# Designing a nanobody against a bacterial single-stranded DNA-binding protein

The target was a single-stranded DNA-binding protein from Pseudomonadota, or possibly one domain of it.

Target sequence: MALTSLIQVLKVNEKRSGSKDGRAWEMQDAECVLLNDDGEMEQVGVLQLPKALMGDAAPVPGIYMGAFALQAGMRDRRINAILTALTPYTRGKAGPAAGASAAPKV

The binder was a nanobody of 117 residues, numbered here sequentially rather than by an antibody scheme.

Starting binder: QVQLQESGGGLVQPGGSLRLSCAASGSLSDYHIVGWYRQAPGKQREPVAISAGDDQTLYAEPVKGRFTISRDNAQNKVYLQMNSLKPEDTAVYYCWLLPRDSSDESWGQGTQVTVSS

Backbone model:
Amino acid sequence: MALTSLIQVLKVNEKRSGSKDGRAWEMQDAECVLLNDDGEMEQVGVLQLPKALMGDAAPVPGIYMGAFALQAGMRDRRINAILTALTPYTRGKAGPAAGASAAPKV
Amino acid sequence: QVQLQESGGGLVQPGGSLRLSCAASGSLSDYHIVGWYRQAPGKQREPVAISAGDDQTLYAEPVKGRFTISRDNAQNKVYLQMNSLKPEDTAVYYCWLLPRDSSDESWGQGTQVTVSS
């Protein structure tokens, strides 16, 4: 199941990387604004980028429709929203964000 | 670490205006995100206005159309012009900055704005 929300990416922080127990790891996050359906600021936060959106694939600053997956944690079974995609969103012709993707055509 | 110092707060009547100023101790650039938060008594600190470079300016709904954030990178200053002030704008206002190379935000000490007859 995919959930969507309007996100403004303000900047992408430097990617960090290292090695633990012989395994490479990397992390990169972005400073973002959660926007309401009218494109107005509700909250400022930090969004962890999935590996597919790190490094050279990282988003430029701008407005996006963010897609999220619900996932349960392996150990604590807590359900979290995890970013899966960012799709550029056209400013000035604000449509609904939308997880409601109630477009009849599907 | 950038240090921030606000000024320009005070007591003003409803409908009045104030201009807040924030001096930054380090160089500002378009990669720095700057903004203003406010905290009214008994409430959580909330974002009011954010500037993330030339064309990315965001406002919270209650202040849109009345407040204007601006920045002067050459002078290392951030401003908040507050017009048409209302009693519900009464709060401590904080300058806020995210540096270009980290998520370590910096906060000013805050400046009190009181809107009262």

The site spanned strands and adjoining loops of the target. It offered hydrophobic side chains (L10, V33, M41, V44), polar ones (Q8, N13) and charged ones (K11, E31, E40). The nanobody met it with its three variable loops, CDR1 to CDR3, and part of its framework.

All structures and binding outcomes were computed predictions, not measurements. Each candidate was built on the best design so far, called the parent sequence, and compared with it. Changes always refer to binder residues.

## Candidate 1: A52F

A52, in CDR2, only grazed target L10. The A52F variant was predicted to bind worse and was dropped. It could not be placed on the target with confidence, perhaps because an aromatic ring needed more room than this position offered.

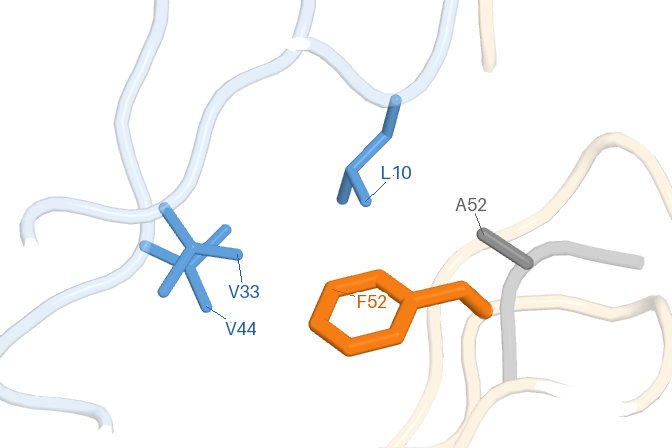
A52F near target L10, V33 and V44, with the old side chain gray, the new one orange and target residues blue. In every panel, a dashed line is a polar contact in that particular model; some don't hold up in repeat predictions, and the text doesn't count them.

## Candidate 2: H32D, A52N and L58S

H32, in CDR1, had no stable contact. In CDR2, A52 grazed target L10, and L58 lay against target Q8, V33 and M41. With H32D, A52N and L58S swapped in, the nanobody ended up a far stronger predicted binder and became the parent sequence.

S58 hydrogen-bonded to target Q8 while still touching M41. N52 brushed target L10 and P61, and D32 found no regular partner. Elsewhere, binder I50 gained contact with target L10, and binder K64 lost its salt bridge to target E40. A hydroxyl plausibly suited the glutamine amide better than leucine had, but the gain could not be assigned to one change.

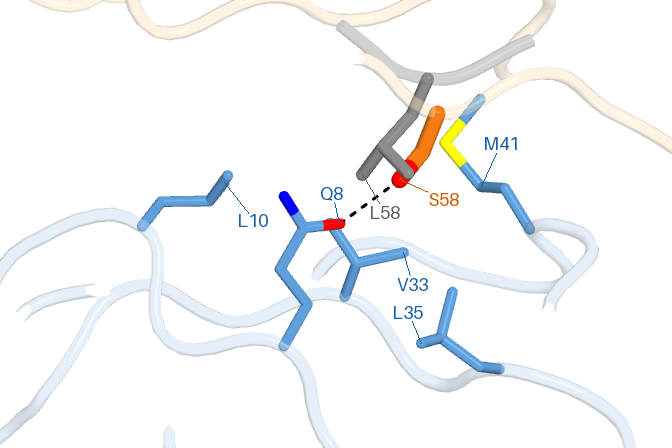
L58S among target Q8, L10, V33, L35 and M41.

## Candidate 3: I33V

I33, in CDR1, rested against target L10 and K11. The I33V variant's predicted affinity stayed about level with the parent sequence, which was retained. Valine still reached target L10 but not K11, and binder S103 lost its hydrogen bond to target N13. A slightly smaller hydrophobic side chain apparently sufficed.

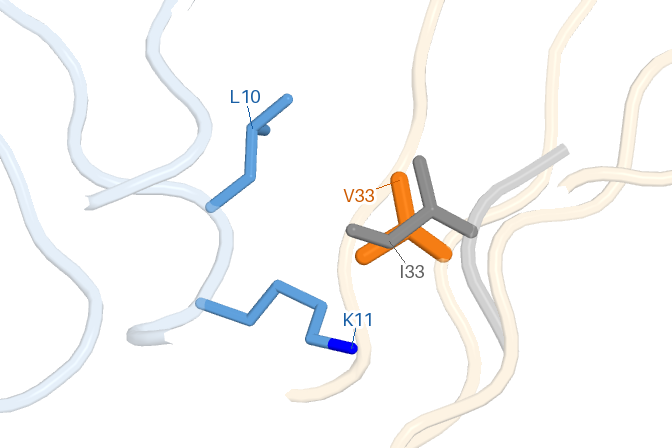
I33V beside target L10 and K11.

## Candidate 4: I33K, Y59L and P99E

I33 touched target L10 and K11, Y59 in CDR2 shared a backbone-to-backbone hydrogen bond with target M41, and P99 in CDR3 made a backbone hydrogen bond to target K11. When I33K, Y59L and P99E were introduced, we saw far looser predicted binding, and the candidate was discarded.

No reliable complex emerged. Lysine near target K11 may have been repelled, although either other change could also have been responsible.

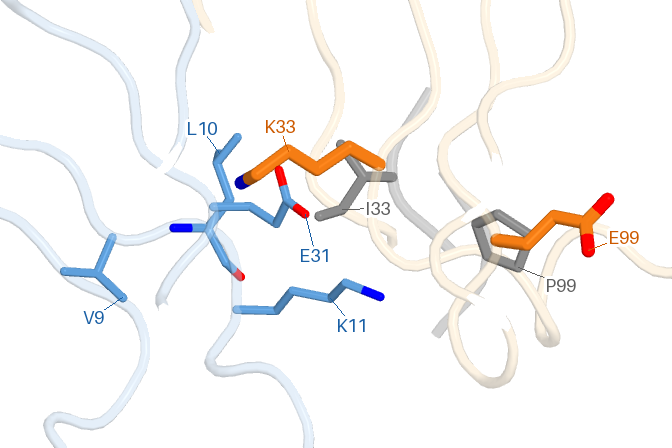
I33K and P99E overlaid on the parent pose, with target V9, L10, K11 and E31.

## Candidate 5: P99A

P99 bonded to target K11 through the backbone. P99A rendered the binder far less potent in the prediction and was rejected. The variant had no convincing position on the target. Because proline's ring restricts backbone rotation, it may have held CDR3 in a shape that alanine could not maintain.

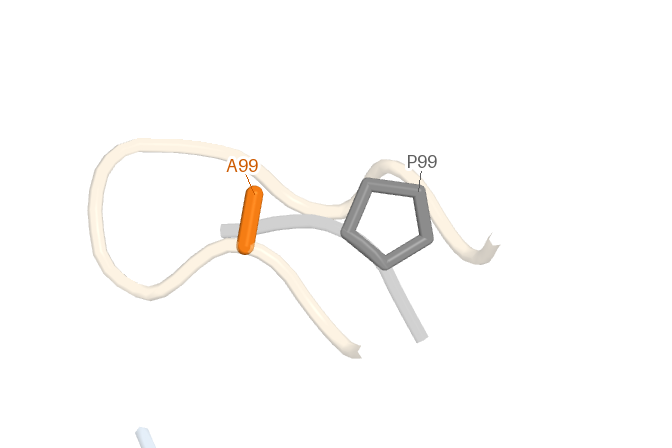
P99A, with no target residue close enough to draw.

## Candidate 6: S58T

S58 hydrogen-bonded to target Q8 and touched M41. The computed verdict on S58T was neutral, so serine stayed. Threonine made the same contacts, suggesting that it supplied an equivalent hydroxyl and that its extra methyl group fitted without helping.

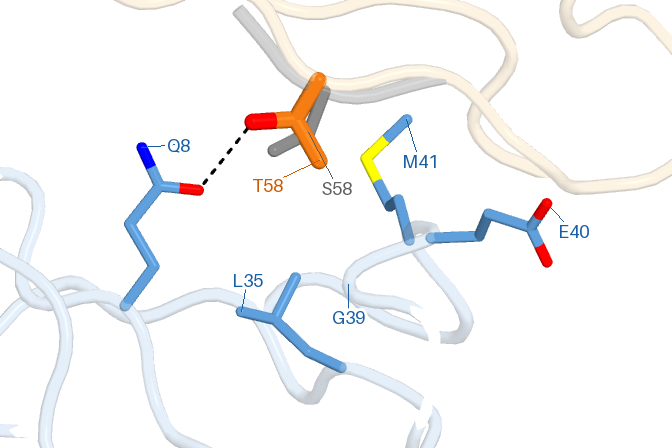
S58T near target Q8, L35 and M41, with the old binder overlaid on the new pose.

## Candidate 7: Y59N, L98T and D101V

Y59 paired its backbone with that of target M41. In CDR3, L98 lay against target K11 and E31, and D101 grazed K11. The variant carrying Y59N, L98T and D101V was predicted to bind far worse and was dropped.

Its placement was uncertain, so contacts could not explain the loss. Shortening the leucine and removing an acid near target K11 were both possible causes.

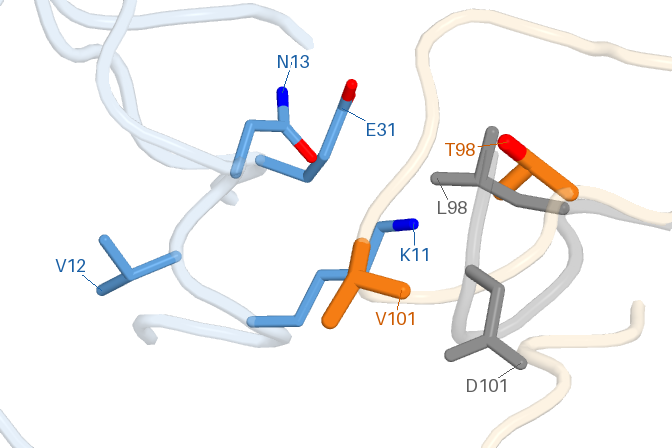
L98T and D101V overlaid on the parent pose, with target K11, V12, N13 and E31.

## Candidate 8: S58L, P99L and S103P

S58, P99 and the CDR3 residue S103 hydrogen-bonded to target Q8, K11 and N13, respectively. Swapping in S58L, P99L and S103P left a far weaker predicted binder, which was set aside.

L58 lay against target Q8, V33 and M41 without a hydrogen bond, L99 kept the backbone bond to K11, and P103 only brushed N13 and E31. Losing the serine hydroxyls may have hurt, as may relocating a proline within CDR3.

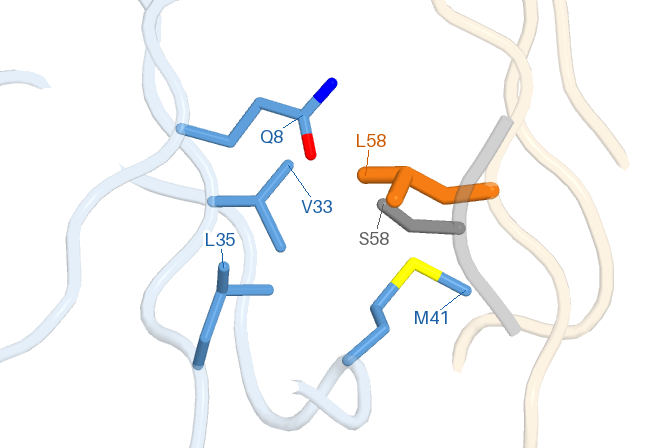
S58L among target Q8, V33, L35 and M41.

## Candidate 9: S58H, Y59R and S103Q

S58 bonded to target Q8, Y59 to the backbone of target M41, and S103 to target N13. With S58H, Y59R and S103Q, predicted affinity sank far below that of the parent sequence, which was kept. No trustworthy arrangement was found. Larger replacements for the serines might have crowded the interface, but no single cause was isolated.

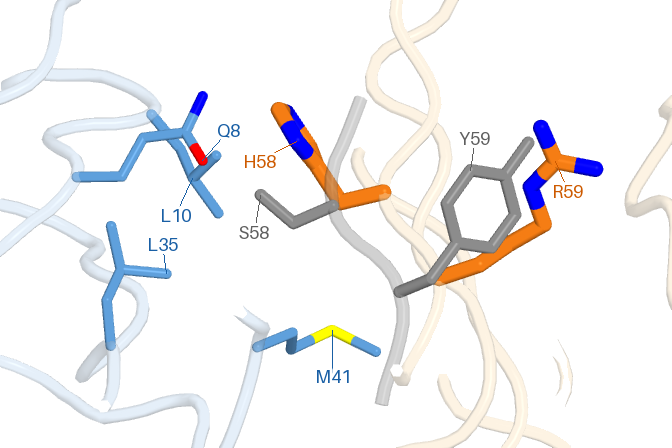
S58H and Y59R near target Q8, L10, L35 and M41.

## Candidate 10: G53E

G53, in CDR2, had no stable contact with the target. When G53E was introduced, we saw tighter predicted binding, and this candidate became the parent sequence.

E53 had no stable contact either, so the benefit seemed indirect. Binder D32 now touched target K11 and formed a salt bridge with it, and binder I33 reached target E31. Meanwhile, K11 lost its contact with binder L98 and its backbone hydrogen bond with binder S102. Replacing flexible glycine may have steadied CDR2, or the added negative charge may have favored a new position for the lysine.

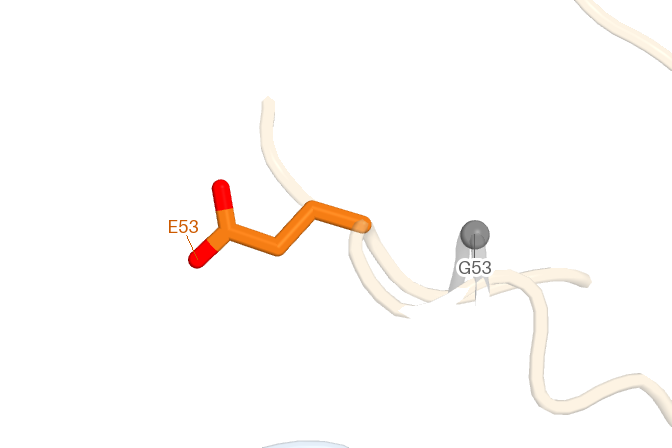
G53E, with no target residue close enough to draw.

## Candidate 11: P99N

P99 still made its backbone hydrogen bond to target K11. P99N rendered the binder far less potent in the model and was not kept. As with alanine, no dependable complex appeared. Since a small nonpolar residue and a polar one had fared alike, proline's backbone constraint looked like the missing feature.

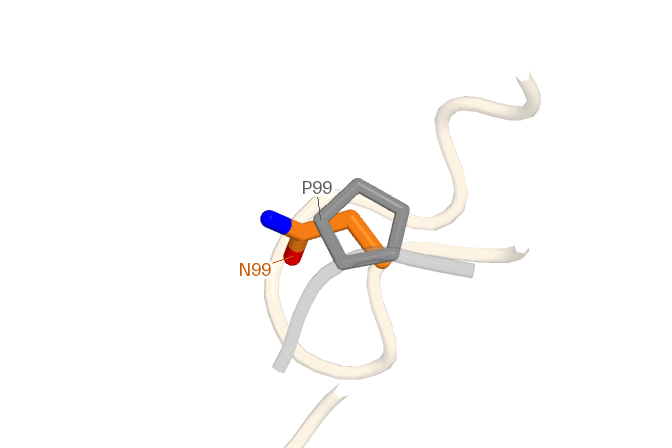
P99N overlaid on the parent pose, with no target residue close enough to draw.

## Candidate 12: D55G, Q56I and L98K

In CDR2, D55 had no regular partner, and Q56 grazed target Q8, P61 and G62. L98 rested against target E31. The computed verdict on D55G, Q56I and L98K was a large loss, so the parent sequence stood.

G55 made no lasting contact, and I56 settled against target P61. K98 formed a salt bridge with target E31 but sat close to the positive K11. Binder E61 also approached the like-charged target E40, while binder I33 lost contact with K11 and binder S103 lost the hydrogen bond it now made to E31. Repulsion and lost contacts probably outweighed the new bridge.

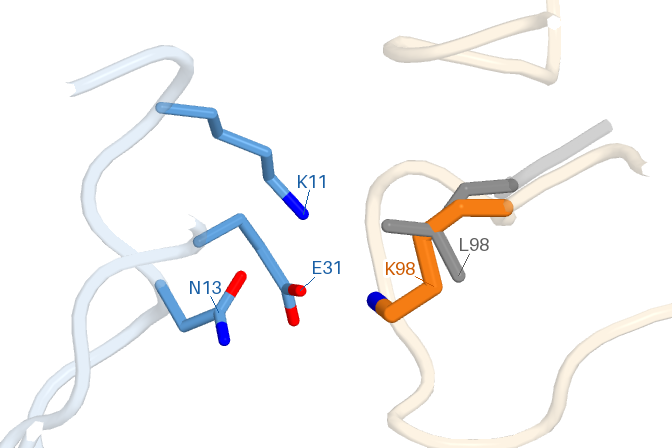
L98K beside target K11, N13 and E31.

## Candidate 13: S58R

S58 hydrogen-bonded to target Q8 and, in this parent sequence, touched both V33 and M41. The S58R variant was predicted to bind far worse and was dropped.

Arginine still bonded to target Q8 and lay along Q8, L35 and M41. Binder S102 regained its bond to target K11, but binder N52 lost contact with target L10, and binder E61 neared target E40. The bond to Q8 was evidently not enough, and the long side chain may have shifted the surrounding interface.

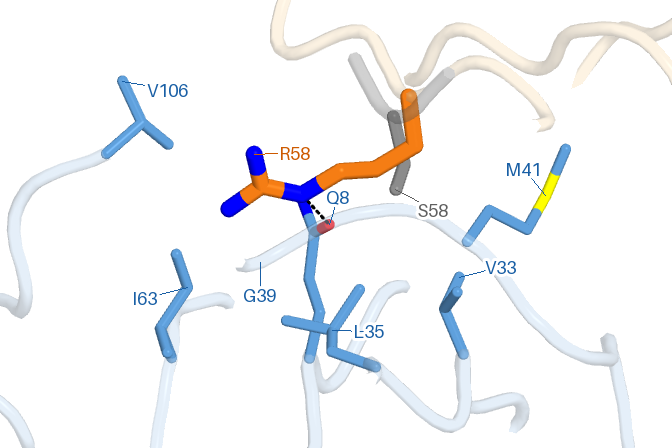
S58R among target Q8, V33, L35 and M41.

## Candidate 14: L98K

L98 lay against target E31. The L98K variant's predicted affinity fell below that of the parent sequence, so leucine stayed.

Lysine again touched target E31 and formed a salt bridge with it, again close to target K11, and binder S103 lost its hydrogen bond to E31. With opposite charges adjacent on the target, attracting one apparently meant being repelled by the other. The loss was smaller than in candidate 12, suggesting that the CDR2 changes there had added a cost.

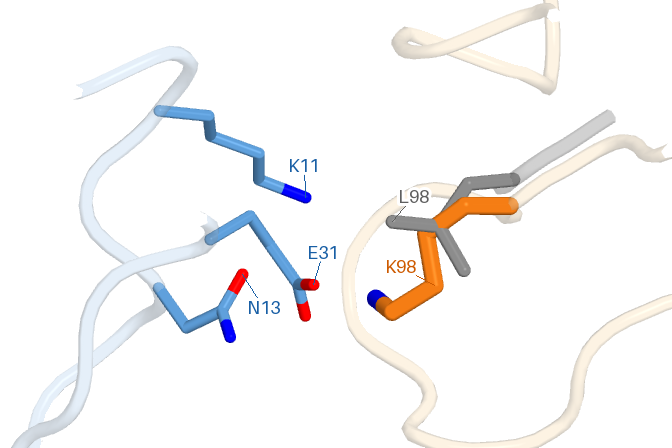
L98K with target K11, N13 and E31.

## Candidate 15: D32N, S58L and L98G

D32 formed the salt bridge to target K11, S58 bonded to target Q8, and L98 touched target E31. When D32N, S58L and L98G were introduced, we saw far looser predicted binding, and none was carried forward.

The binder could not be positioned reliably. A charge, a hydroxyl and a hydrophobic side chain had been removed together, and any of them could have mattered.

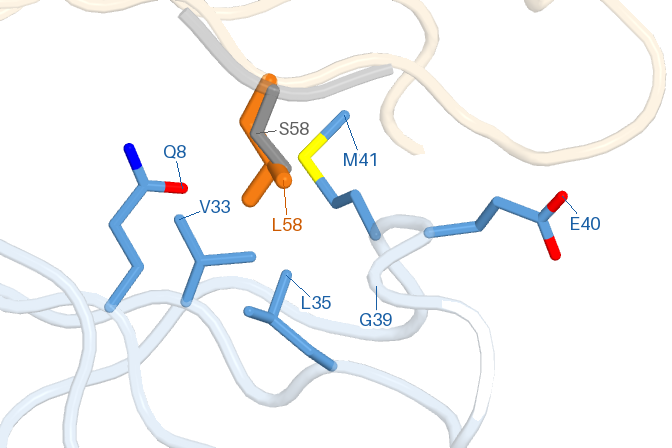
S58L overlaid on the parent pose, near target Q8, V33, L35 and M41.

## Candidate 16: I33V, Q56I and S58L

I33 touched target L10, K11 and E31, Q56 grazed target Q8, P61 and G62, and S58 bonded to Q8. Together, I33V, Q56I and S58L rendered the binder far less potent in the prediction and were rejected.

All the new side chains found contacts: V33 with target L10 and K11, I56 with target Q8 and P61, and L58 with target Q8, V33 and M41. Binder L98 and S102 also returned to K11. However, the hydrogen bond to Q8, binder D32's salt bridge, Y59's backbone bond and N52's contact with target L10 disappeared, and binder E61 approached target E40. Added packing apparently could not replace those interactions.

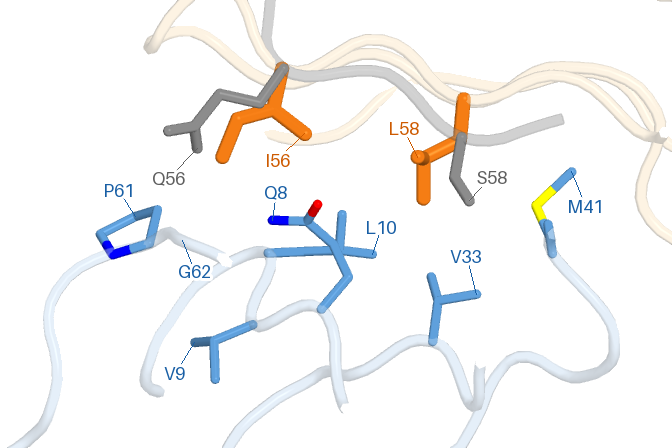
S58L and Q56I near target Q8, V33, M41 and P61.

## Candidate 17: Y59F, P99S and S103Y

Y59 and P99 made backbone hydrogen bonds to target M41 and K11, respectively, and S103 bonded to target E31. The computed verdict on Y59F, P99S and S103Y was a large loss, and the parent sequence was retained. No credible complex was obtained. The earlier single changes made proline's removal a likely contributor, though the other changes were not tested alone.

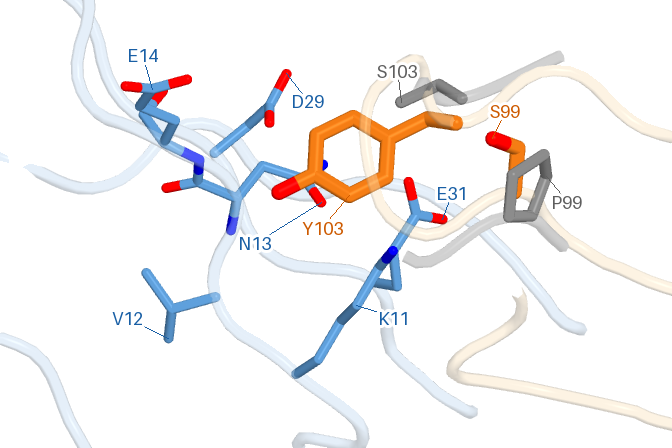
S103Y and P99S overlaid on the parent pose, near target K11, N13, D29 and E31.

## Candidate 18: I33E

I33 rested against target L10, K11 and E31. The I33E variant was predicted to bind far worse and was dropped. Its position on the target was unresolved. Although glutamate might have paired with K11, it probably put a charge against hydrophobic L10 and near acidic E31.

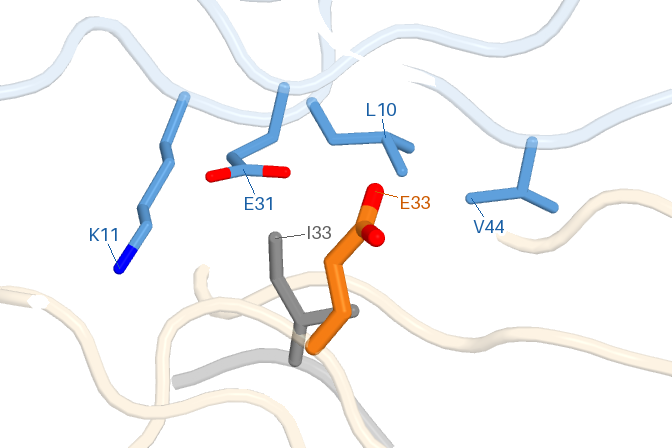
I33E overlaid on the parent pose, with target L10, K11, E31 and V44.

## The final design: H32D, A52N, G53E and L58S

Candidate 10 was the best design overall. It was predicted to bind far better than the starting nanobody, with moderate confidence in the modelled interface.

Final binder: QVQLQESGGGLVQPGGSLRLSCAASGSLSDYDIVGWYRQAPGKQREPVAISNEDDQTSYAEPVKGRFTISRDNAQNKVYLQMNSLKPEDTAVYYCWLLPRDSSDESWGQGTQVTVSS

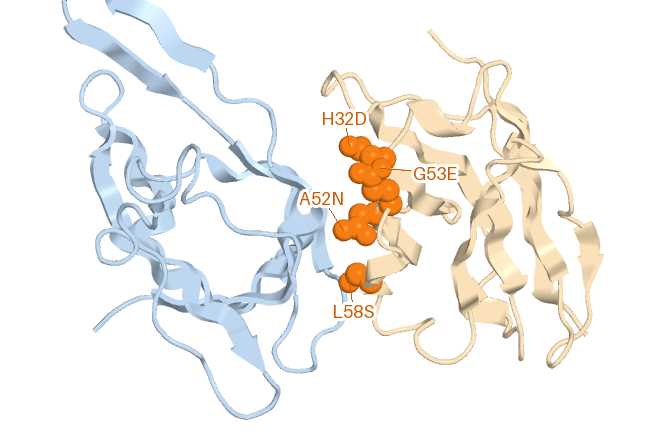
The whole final complex, with the target pale blue, the binder pale orange and side chains that differ from the start as orange spheres.

## What this target wanted from a binder

The predictions favored hydrophobic packing supported by well-placed polar groups. Binder I33, P47, I50 and W96 together covered target L10, M41 and V44, while framework E61 and K64 lay against target E40. Position 33 suited a branched hydrophobic residue, isoleucine or valine, and position 98 did better with leucine than lysine against target E31.

Position 58 favored a small hydroxyl side chain, serine or threonine, bonded to target Q8. In the final model, binder D32 paired with target K11, N52 bonded to the backbone of target L10, Y59 to the backbone of target M41, and S103 to target E31, although their separate contributions were not established. Proline was strongly favored at position 99, and glutamate beat glycine at position 53, both possibly through loop shape.

The predictions disfavored bulky residues at positions 52 and 58, replacement of P99, and charges at positions 33 and 98, where target K11 and E31 lay close together.